# Tuning a helical minibinder against a DUF5666 protein

The target was a DUF5666 domain-containing protein from Pseudomonadota, possibly just one domain of it.

Target sequence: MSLRSTAILVAALAIAAGTATAWAHHGWSWAEAEQMQLRGVVKQVQIAPPHPWLDVQTADDGLWRVELGNPSQTQRAGFVEGSAKPGDAVVATGNRSQDRAEKRMKAVQISVGGKTYDIYPERIRR

Starting binder: SDERIERRMERLREDPGMSVEELRRLVAVAIEGAEGDEERRRRVKERLNRMLDRLQEEREREQQ

In silico complex, binder last:
């Protein structure tokens, strides 16, 4: 009983949030790559080599793997252990995988824990 | 890999392991990023938070 109520609520949350966060995949300046914004809650963090990443649970689009820069680039941006924790709200801007079945993005900028980190400052669009 | 990610998504759907507090944060960040009418966003957020209030009450009763 309660498990079915929880599943129905989670599904309703995903549907409702999805209609509120529509963003276009076309019309932007990149020929073959789109920058997109992803909003969610951090579920897992890895800050170790070879590539730091976050798992981010979205309201309407499942679980995403958000990859940061290589270790030196990520550290140079100021993103270190403790910068993000499970449960933190997060906003990531970056470029998604060309494989549309794969929910994976490479972040150029991420906001979490009250701070904004410019992972690839030269790629941040204005 | 892709199979691993898909399996995670299916497990999350079958076993929704998010706390109510995490769900509230998710609602807040998702609604703040939504475009469109501010009043509509506010009403949707209120509706979602009321659903979460009921979920929290249901989970608390099951723990008694």
């Amino acid at each position: 009983m309660s498990l079915r109520s929880t599943a129905i609520l989670v599904a309703a949350l995903a549907i409702a949030a999805g209609t509120a966060t529509a963003w276009a995949h076309h019309g932007w300046s990149w020929a073959e790559a789109e920058q997109m914004q992803l909003r969610g809650v951090v579920k897992q963090v890895q800050i170790a080599p070879p590539h730091p990443w976050l798992d981010v649970q979205t309201a309407d689009d499942g679980l995403w793997r958000v990859e940061l820069g290589n270790p030196s680039q990520t550290q140079r941006a100021g993103f270190v252990e403790g910068s993000a924790k499970p449960g933190d709200a997060v906003v990531a801007t970056g470029n998604r995988s060309q494989d549309r079945a794969e929910k994976r993005m490479k972040a150029v900028q991420i906001s979490v824990g009250g701070k904004t980190y410019d992972i690839y400052p030269e790629r941040i669009r204005r | 890999s892709d199979e691993r990610i898909e399996r995670r998504m299916e497990r999350l759907r079958e076993d929704p392991g998010m706390s109510v507090e995490e769900l509230r944060r998710l609602v807040a960040v998702a609604i703040e990023g939504a475009e469109g009418d501010e009043e509509r966003r506010r009403r949707v957020k209120e509706r979602l938070n009321r659903m979460l209030d009921r979920l929290q009450e249901e989970r608390e009763r099951e723990q008694q």

This 64-residue, three-helix minibinder met the target through its second helix. Binder Leu26 lay across the target's Gly40, Val41, Gln57, Thr58 and Ala59. Binder Val29 rested on the target's Arg39, Gly40 and Ala89, with a backbone hydrogen bond to Arg39. Nearby, binder Glu22 touched the target's Gly87, and binder Arg25 hydrogen-bonded to that glycine's backbone.

Every structure and binding effect here was a model's plausible guess, and none was measured. Each step mutated the baseline, meaning the best binder so far.

## Step 1: Positions 27 and 55

Methionine in place of Val27, with isoleucine in place of Leu55, was predicted to be harmful. Neither original residue, in helices 2 and 3 respectively, had steady contact with the target, yet the variant could not be docked with confidence. The binder's own packing may have suffered.

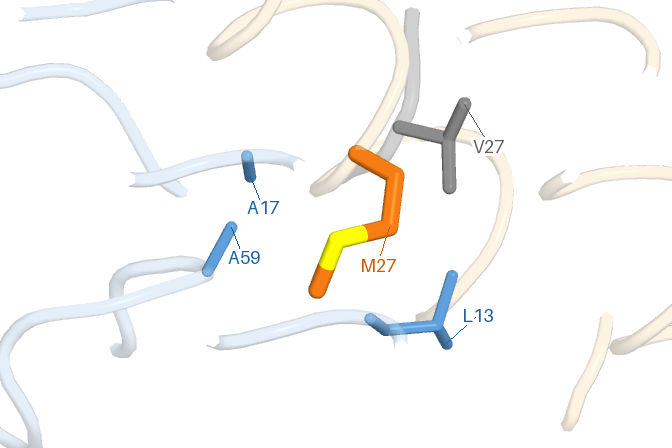
Methionine (orange) in place of Val27 (gray), overlaid on the earlier pose, with target Leu13, Ala17 and Ala59 in blue. The close-ups each come from a single predicted structure, whose polar contacts are dashed; a bond that most other predictions lack is treated as absent in the text.

## Step 2: Positions 34 and 52

Valine in place of Ala34 and tyrosine in place of Leu52 were together predicted to be harmful. The loop alanine and the helix 3 leucine had made no lasting target contact, so the interface did not explain why the pose became uncertain. Both replacements were bulkier and perhaps fitted the fold poorly.

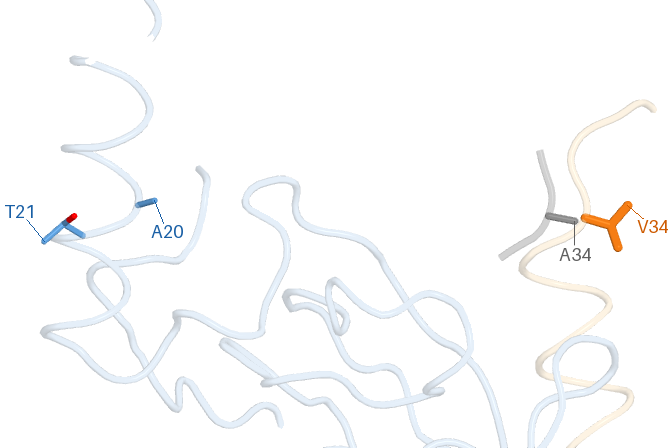
Valine in place of Ala34, with target Ala20 and Thr21.

## Step 3: Positions 5 and 27

With glutamate in place of Ile5 and tyrosine in place of Val27, the predicted effect was harmful. Neither Ile5, in helix 1, nor Val27 was steadily touching the target, but no reliable pose emerged. Both attempts to enlarge Val27 had come with a second mutation, so its share of the blame was unknown.

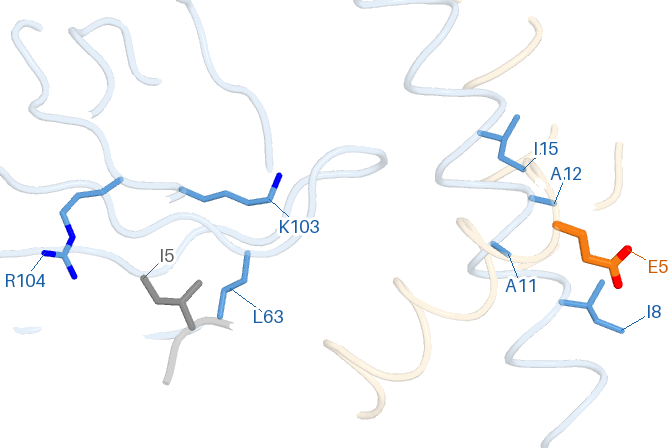
Glutamate in place of Ile5, overlaid on the earlier pose, with target residues including Ile8, Leu63, Lys103 and Arg104.

## Step 4: Positions 35 and 48

Lysine in place of Glu35, plus methionine in place of Leu48, was predicted to be harmless but no gain. These loop and helix 3 positions lacked steady target contacts before and after, though the pose shifted. The starting design remained the baseline.

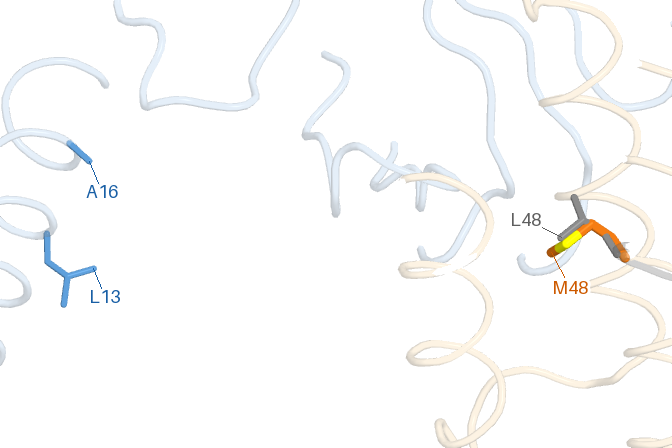
Methionine in place of Leu48, with target Leu13 and Ala16.

## Step 5: Position 52

Isoleucine in place of Leu52, on its own, was predicted to be harmful. The leucine had no stable target contact to lose, yet the docking became unreliable. Since tyrosine had also fared badly here, albeit in a pair, leucine's particular shape may have mattered for holding the helices together.

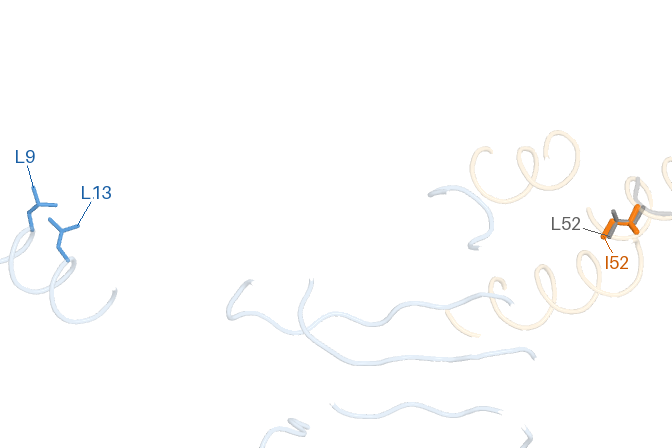
Isoleucine in place of Leu52, with target Leu9 and Leu13.

## Step 6: Position 58

Arginine in place of Glu58 was predicted to be helpful and entered the baseline. This charge reversal in helix 3 came with a shift in pose, but neither side chain held a steady target contact, leaving the gain unexplained. In the new baseline, the binder's helix 1 and the following loop also touched the target.

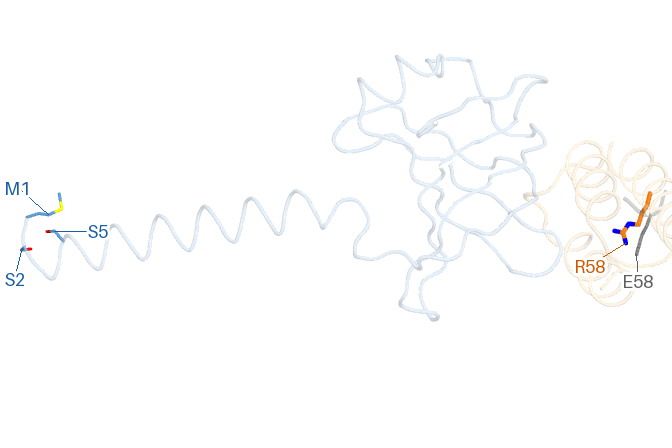
Arginine in place of Glu58, with target Met1, Ser2 and Ser5.

## Step 7: Positions 4 and 18

Lysine in place of Arg4, combined with aspartate in place of Met18, was predicted to be very harmful. Arg4 had leaned on the target's Asp60, while Met18, in a loop, had lain against the target's Lys43 and Gln57. The variant had no dependable pose. Trading methionine's long, greasy side chain for a short, charged one was a plausible cause, though lysine's shorter reach could also have contributed.

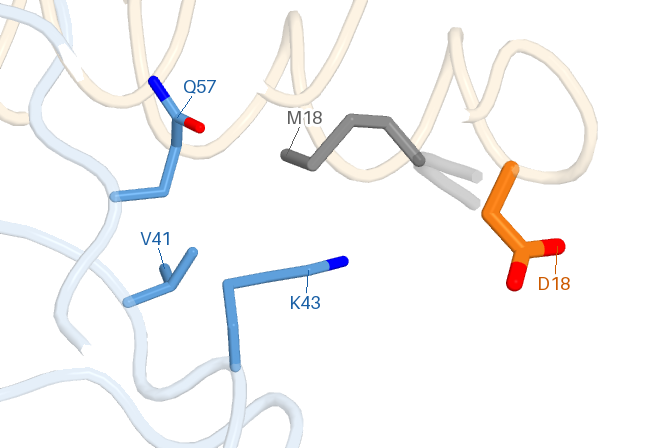
Aspartate in place of Met18, overlaid on the earlier pose, with target Val41, Lys43 and Gln57.

## Step 8: Position 8

For asparagine in place of Arg8, the prediction was helpful, and the mutation was kept. The helix 1 arginine had rested against the target's Ala59 and Asp60. Asparagine still touched Asp60 and added a hydrogen bond to its backbone, and binder Arg4 gained one there too. The compact amide probably let the helix settle against this target loop.

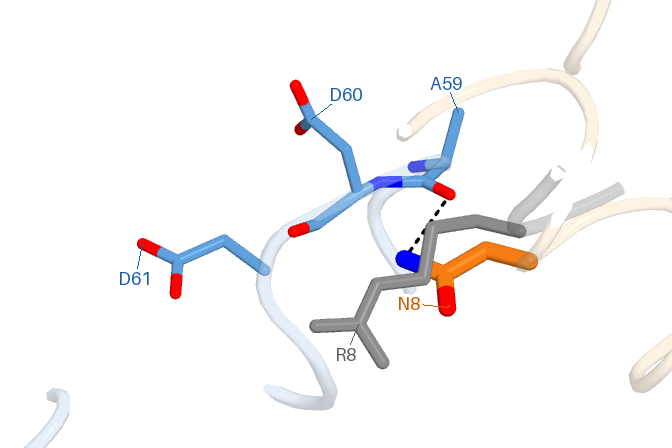
Asparagine in place of Arg8, with target Ala59, Asp60 and Asp61.

## Step 9: Positions 30 and 62

Serine in place of Ala30 and glutamine in place of Glu62 were jointly predicted to be helpful, so both were carried forward. In helix 2, Ala30 had grazed the target's Ala59, and serine also brushed the target's Arg39. Position 62, in helix 3, had no steady contact either way. A small hydroxyl may have suited this polar edge, but neither mutation could be credited alone.

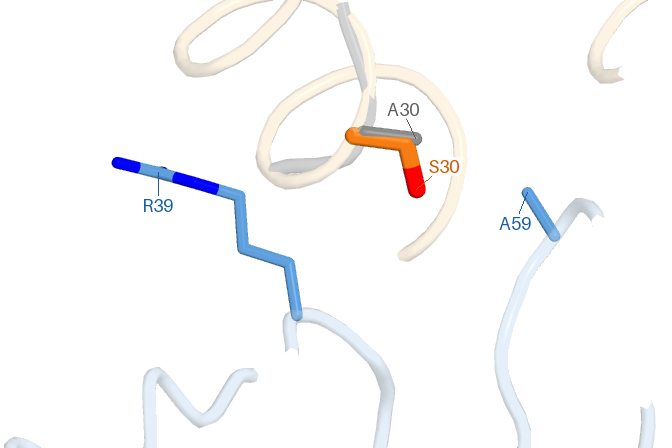
Serine in place of Ala30, with target Arg39 and Ala59.

## Step 10: Positions 8 and 29

Aspartate in place of Asn8, alongside isoleucine in place of Val29, was predicted to be very harmful. Asn8 had been hydrogen-bonding to the backbone of the target's Ala59 and Asp60. Aspartate, which lacks the amide's hydrogen donor, lost both bonds and put a negative charge beside Asp60. Isoleucine kept valine's packing and reached the target's Val91, but the backbone bond to Arg39 disappeared. The extra packing apparently could not offset these losses.

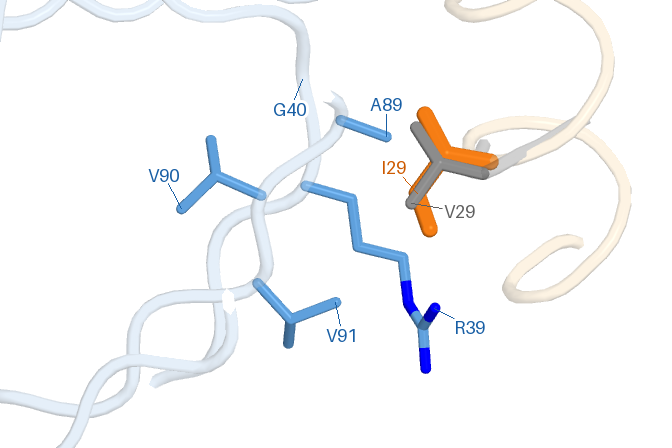
Isoleucine in place of Val29, with target Arg39, Gly40, Ala89, Val90 and Val91.

## Step 11: Position 5

Threonine in place of Ile5 was predicted to be very harmful. By now Ile5 sat against the target's Ala59 and Asp60, which the smaller, more polar threonine only skimmed. Binder Asn8 picked up packing with Ala59, and binder Leu12 took over from Met18 at the target's Gln57. Isoleucine's hydrophobic bulk seemed important for seating helix 1.

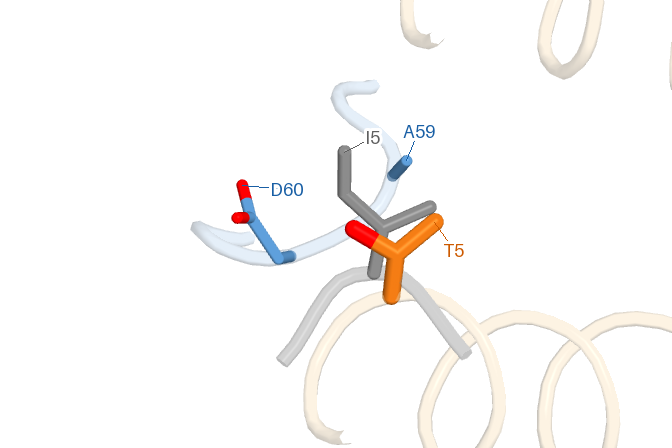
Threonine in place of Ile5, with target Ala59 and Asp60.

## Step 12: Positions 11 and 13

Glutamine in place of Arg11, with alanine in place of Arg13, was predicted to be helpful, and both joined the baseline. Neither helix 1 position engaged the target steadily, before or after. Shedding two positive charges or stabilizing the helix might have helped, but the contacts offered no explanation.

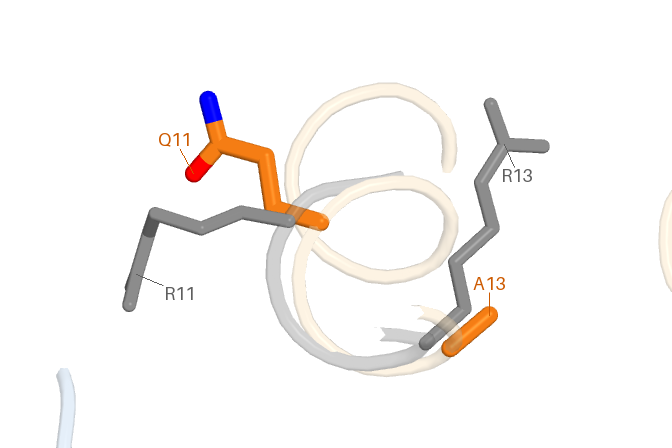
Glutamine in place of Arg11 and alanine in place of Arg13, with no target residue close enough to draw.

## Step 13: Position 10

Glutamine in place of Glu10 was predicted to be neutral and was not kept. Neither residue made a lasting target contact from this spot in helix 1, so the charge apparently mattered little.

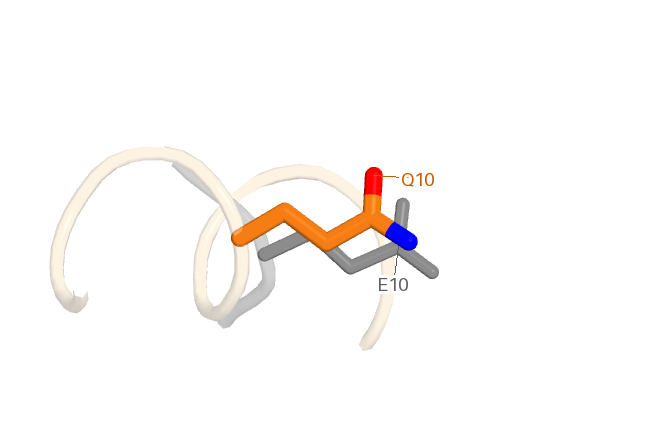
Glutamine in place of Glu10, with no target residue near enough to show.

## Step 14: Positions 26 and 30

Glutamate in place of Leu26 and histidine in place of Ser30 made a pair predicted to be very harmful. Leu26 had covered the target patch from Gly40 and Val41 across to Ala59, which Ser30 touched lightly. No trustworthy pose remained. Burying a charge on that largely nonpolar patch was probably costly, and histidine may have crowded its edge.

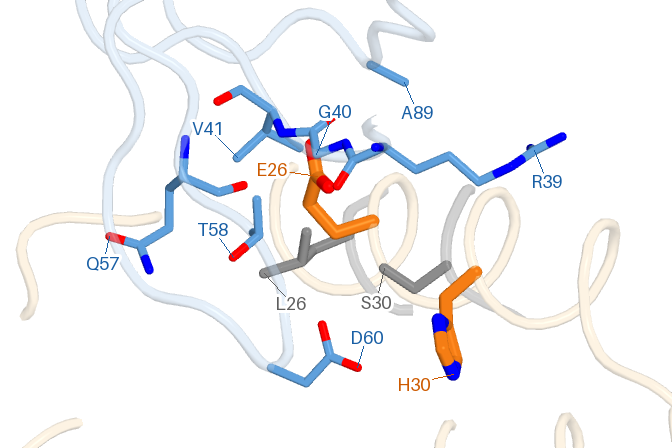
Glutamate in place of Leu26 and histidine in place of Ser30, overlaid on the earlier pose, with target residues including Arg39, Gly40, Val41 and Gln57.

## Step 15: Position 26

Valine in place of Leu26 was predicted to be very harmful. Even this hydrophobic substitute left the binder without a convincing pose. Together with the glutamate result, this suggested that the patch needed both leucine's nonpolar character and its reach.

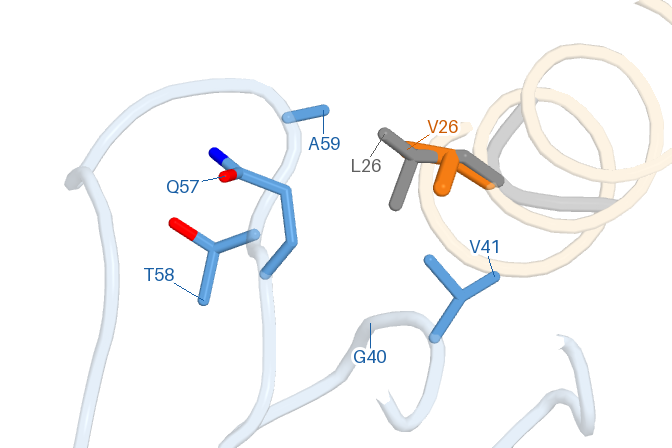
Valine in place of Leu26, overlaid on the earlier pose, with target Gly40, Val41, Gln57, Thr58 and Ala59.

## Step 16: Position 25

The predicted effect of tyrosine in place of Arg25 was harmful. Arginine had touched the target's Gly87 and hydrogen-bonded to its backbone. Tyrosine instead lay against the target's Ala59, with the binder in a different pose. The long, flexible hydrogen donor had probably helped fix the orientation of helix 2.

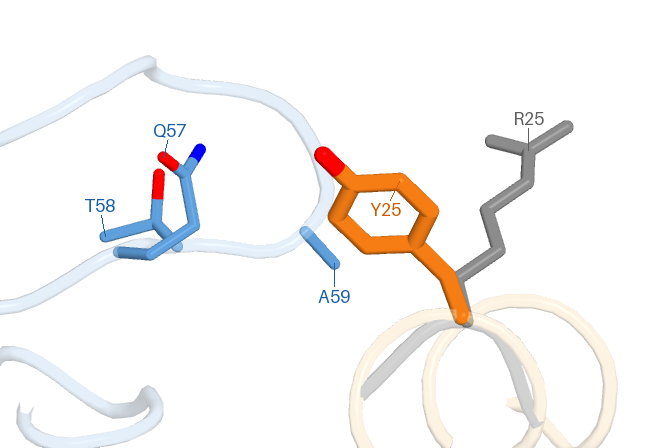
Tyrosine in place of Arg25, with the old binder overlaid on the new pose, beside target Gln57, Thr58 and Ala59.

## Step 17: Position 30

Glycine in place of Ser30 was predicted to be very harmful. Both residues just brushed the target's Ala59, but neighboring binder Val29 lost its backbone hydrogen bond to the target's Arg39. Glycine may have loosened a stretch of helix that alanine and serine had each held in shape.

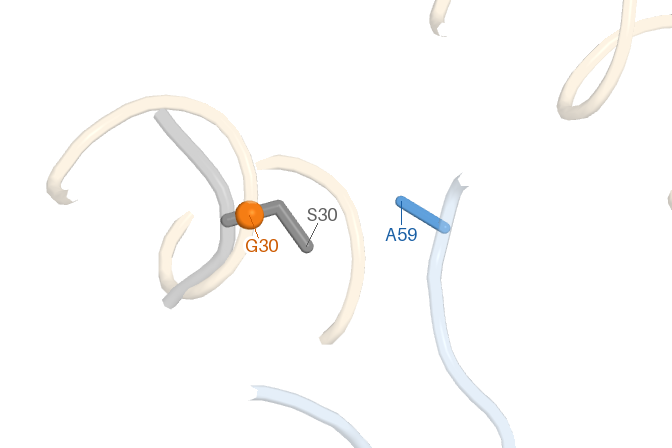
Glycine in place of Ser30, with target Ala59.

## Step 18: Position 25

Phenylalanine in place of Arg25 was predicted to be harmful. The hydrogen bond to the target's Gly87 was lost, and the ring met the target's Gln57 and Ala59 in a different pose. With or without a hydroxyl, an aromatic side chain seemed a poor substitute for arginine.

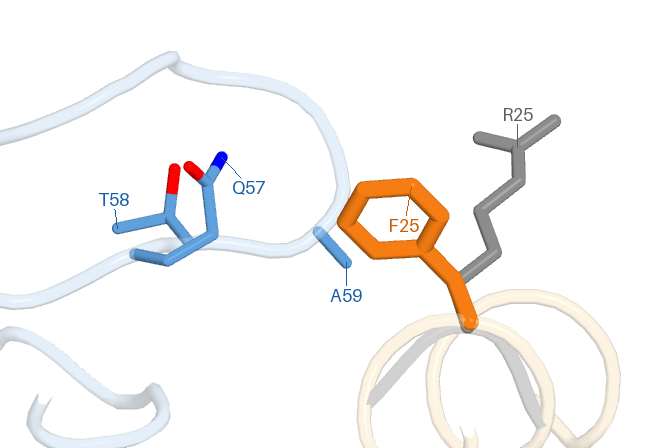
Phenylalanine in place of Arg25, with the old binder overlaid on the new pose, beside target Gln57, Thr58 and Ala59.

## The resulting design

The best design was the baseline from step 12: SDERIERNMEQLAEDPGMSVEELRRLVAVSIEGAEGDEERRRRVKERLNRMLDRLQERRERQQQ

It carried the new residues Asn8, Gln11, Ala13, Ser30, Arg58 and Gln62. It was predicted to be far better than the start, with a confidently modelled interface.

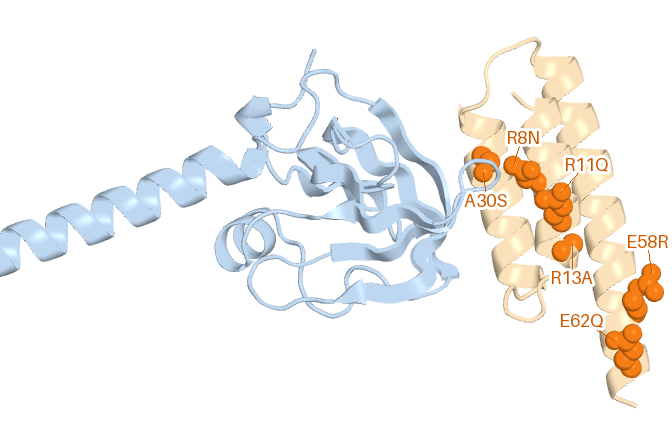
The whole final complex, with the target pale blue, the binder pale orange and side chains that differed from the start as orange spheres.

## What this target wanted

On the binder's helix 2, the predictions favored leucine at 26 over the target's Gly40 and Val41, arginine at 25 reaching the target's Gly87 backbone, and valine at 29 with its backbone bond to the target's Arg39. Position 30 suited a small residue other than glycine.

On helix 1, they favored hydrophobic isoleucine at 5 and a neutral amide at 8, both facing the target's Ala59 and Asp60 loop, with binder Met9 also resting on Ala59. The loop's Met18 lay against the target's Lys43 and Gln57, and binder Gly17 made a backbone bond to Lys43. Salt bridges, never tested in isolation, joined binder Arg4, Glu22 and Glu32 to target Asp60, Lys43 and Arg39, respectively.

The predictions argued against shrinking Ile5 or Leu26, putting aromatics at 25, or replacing Leu52 despite its lack of steady contacts. Acidic residues at 5, 8, 18 and 26 also looked unfavorable, although each was tried only alongside another mutation.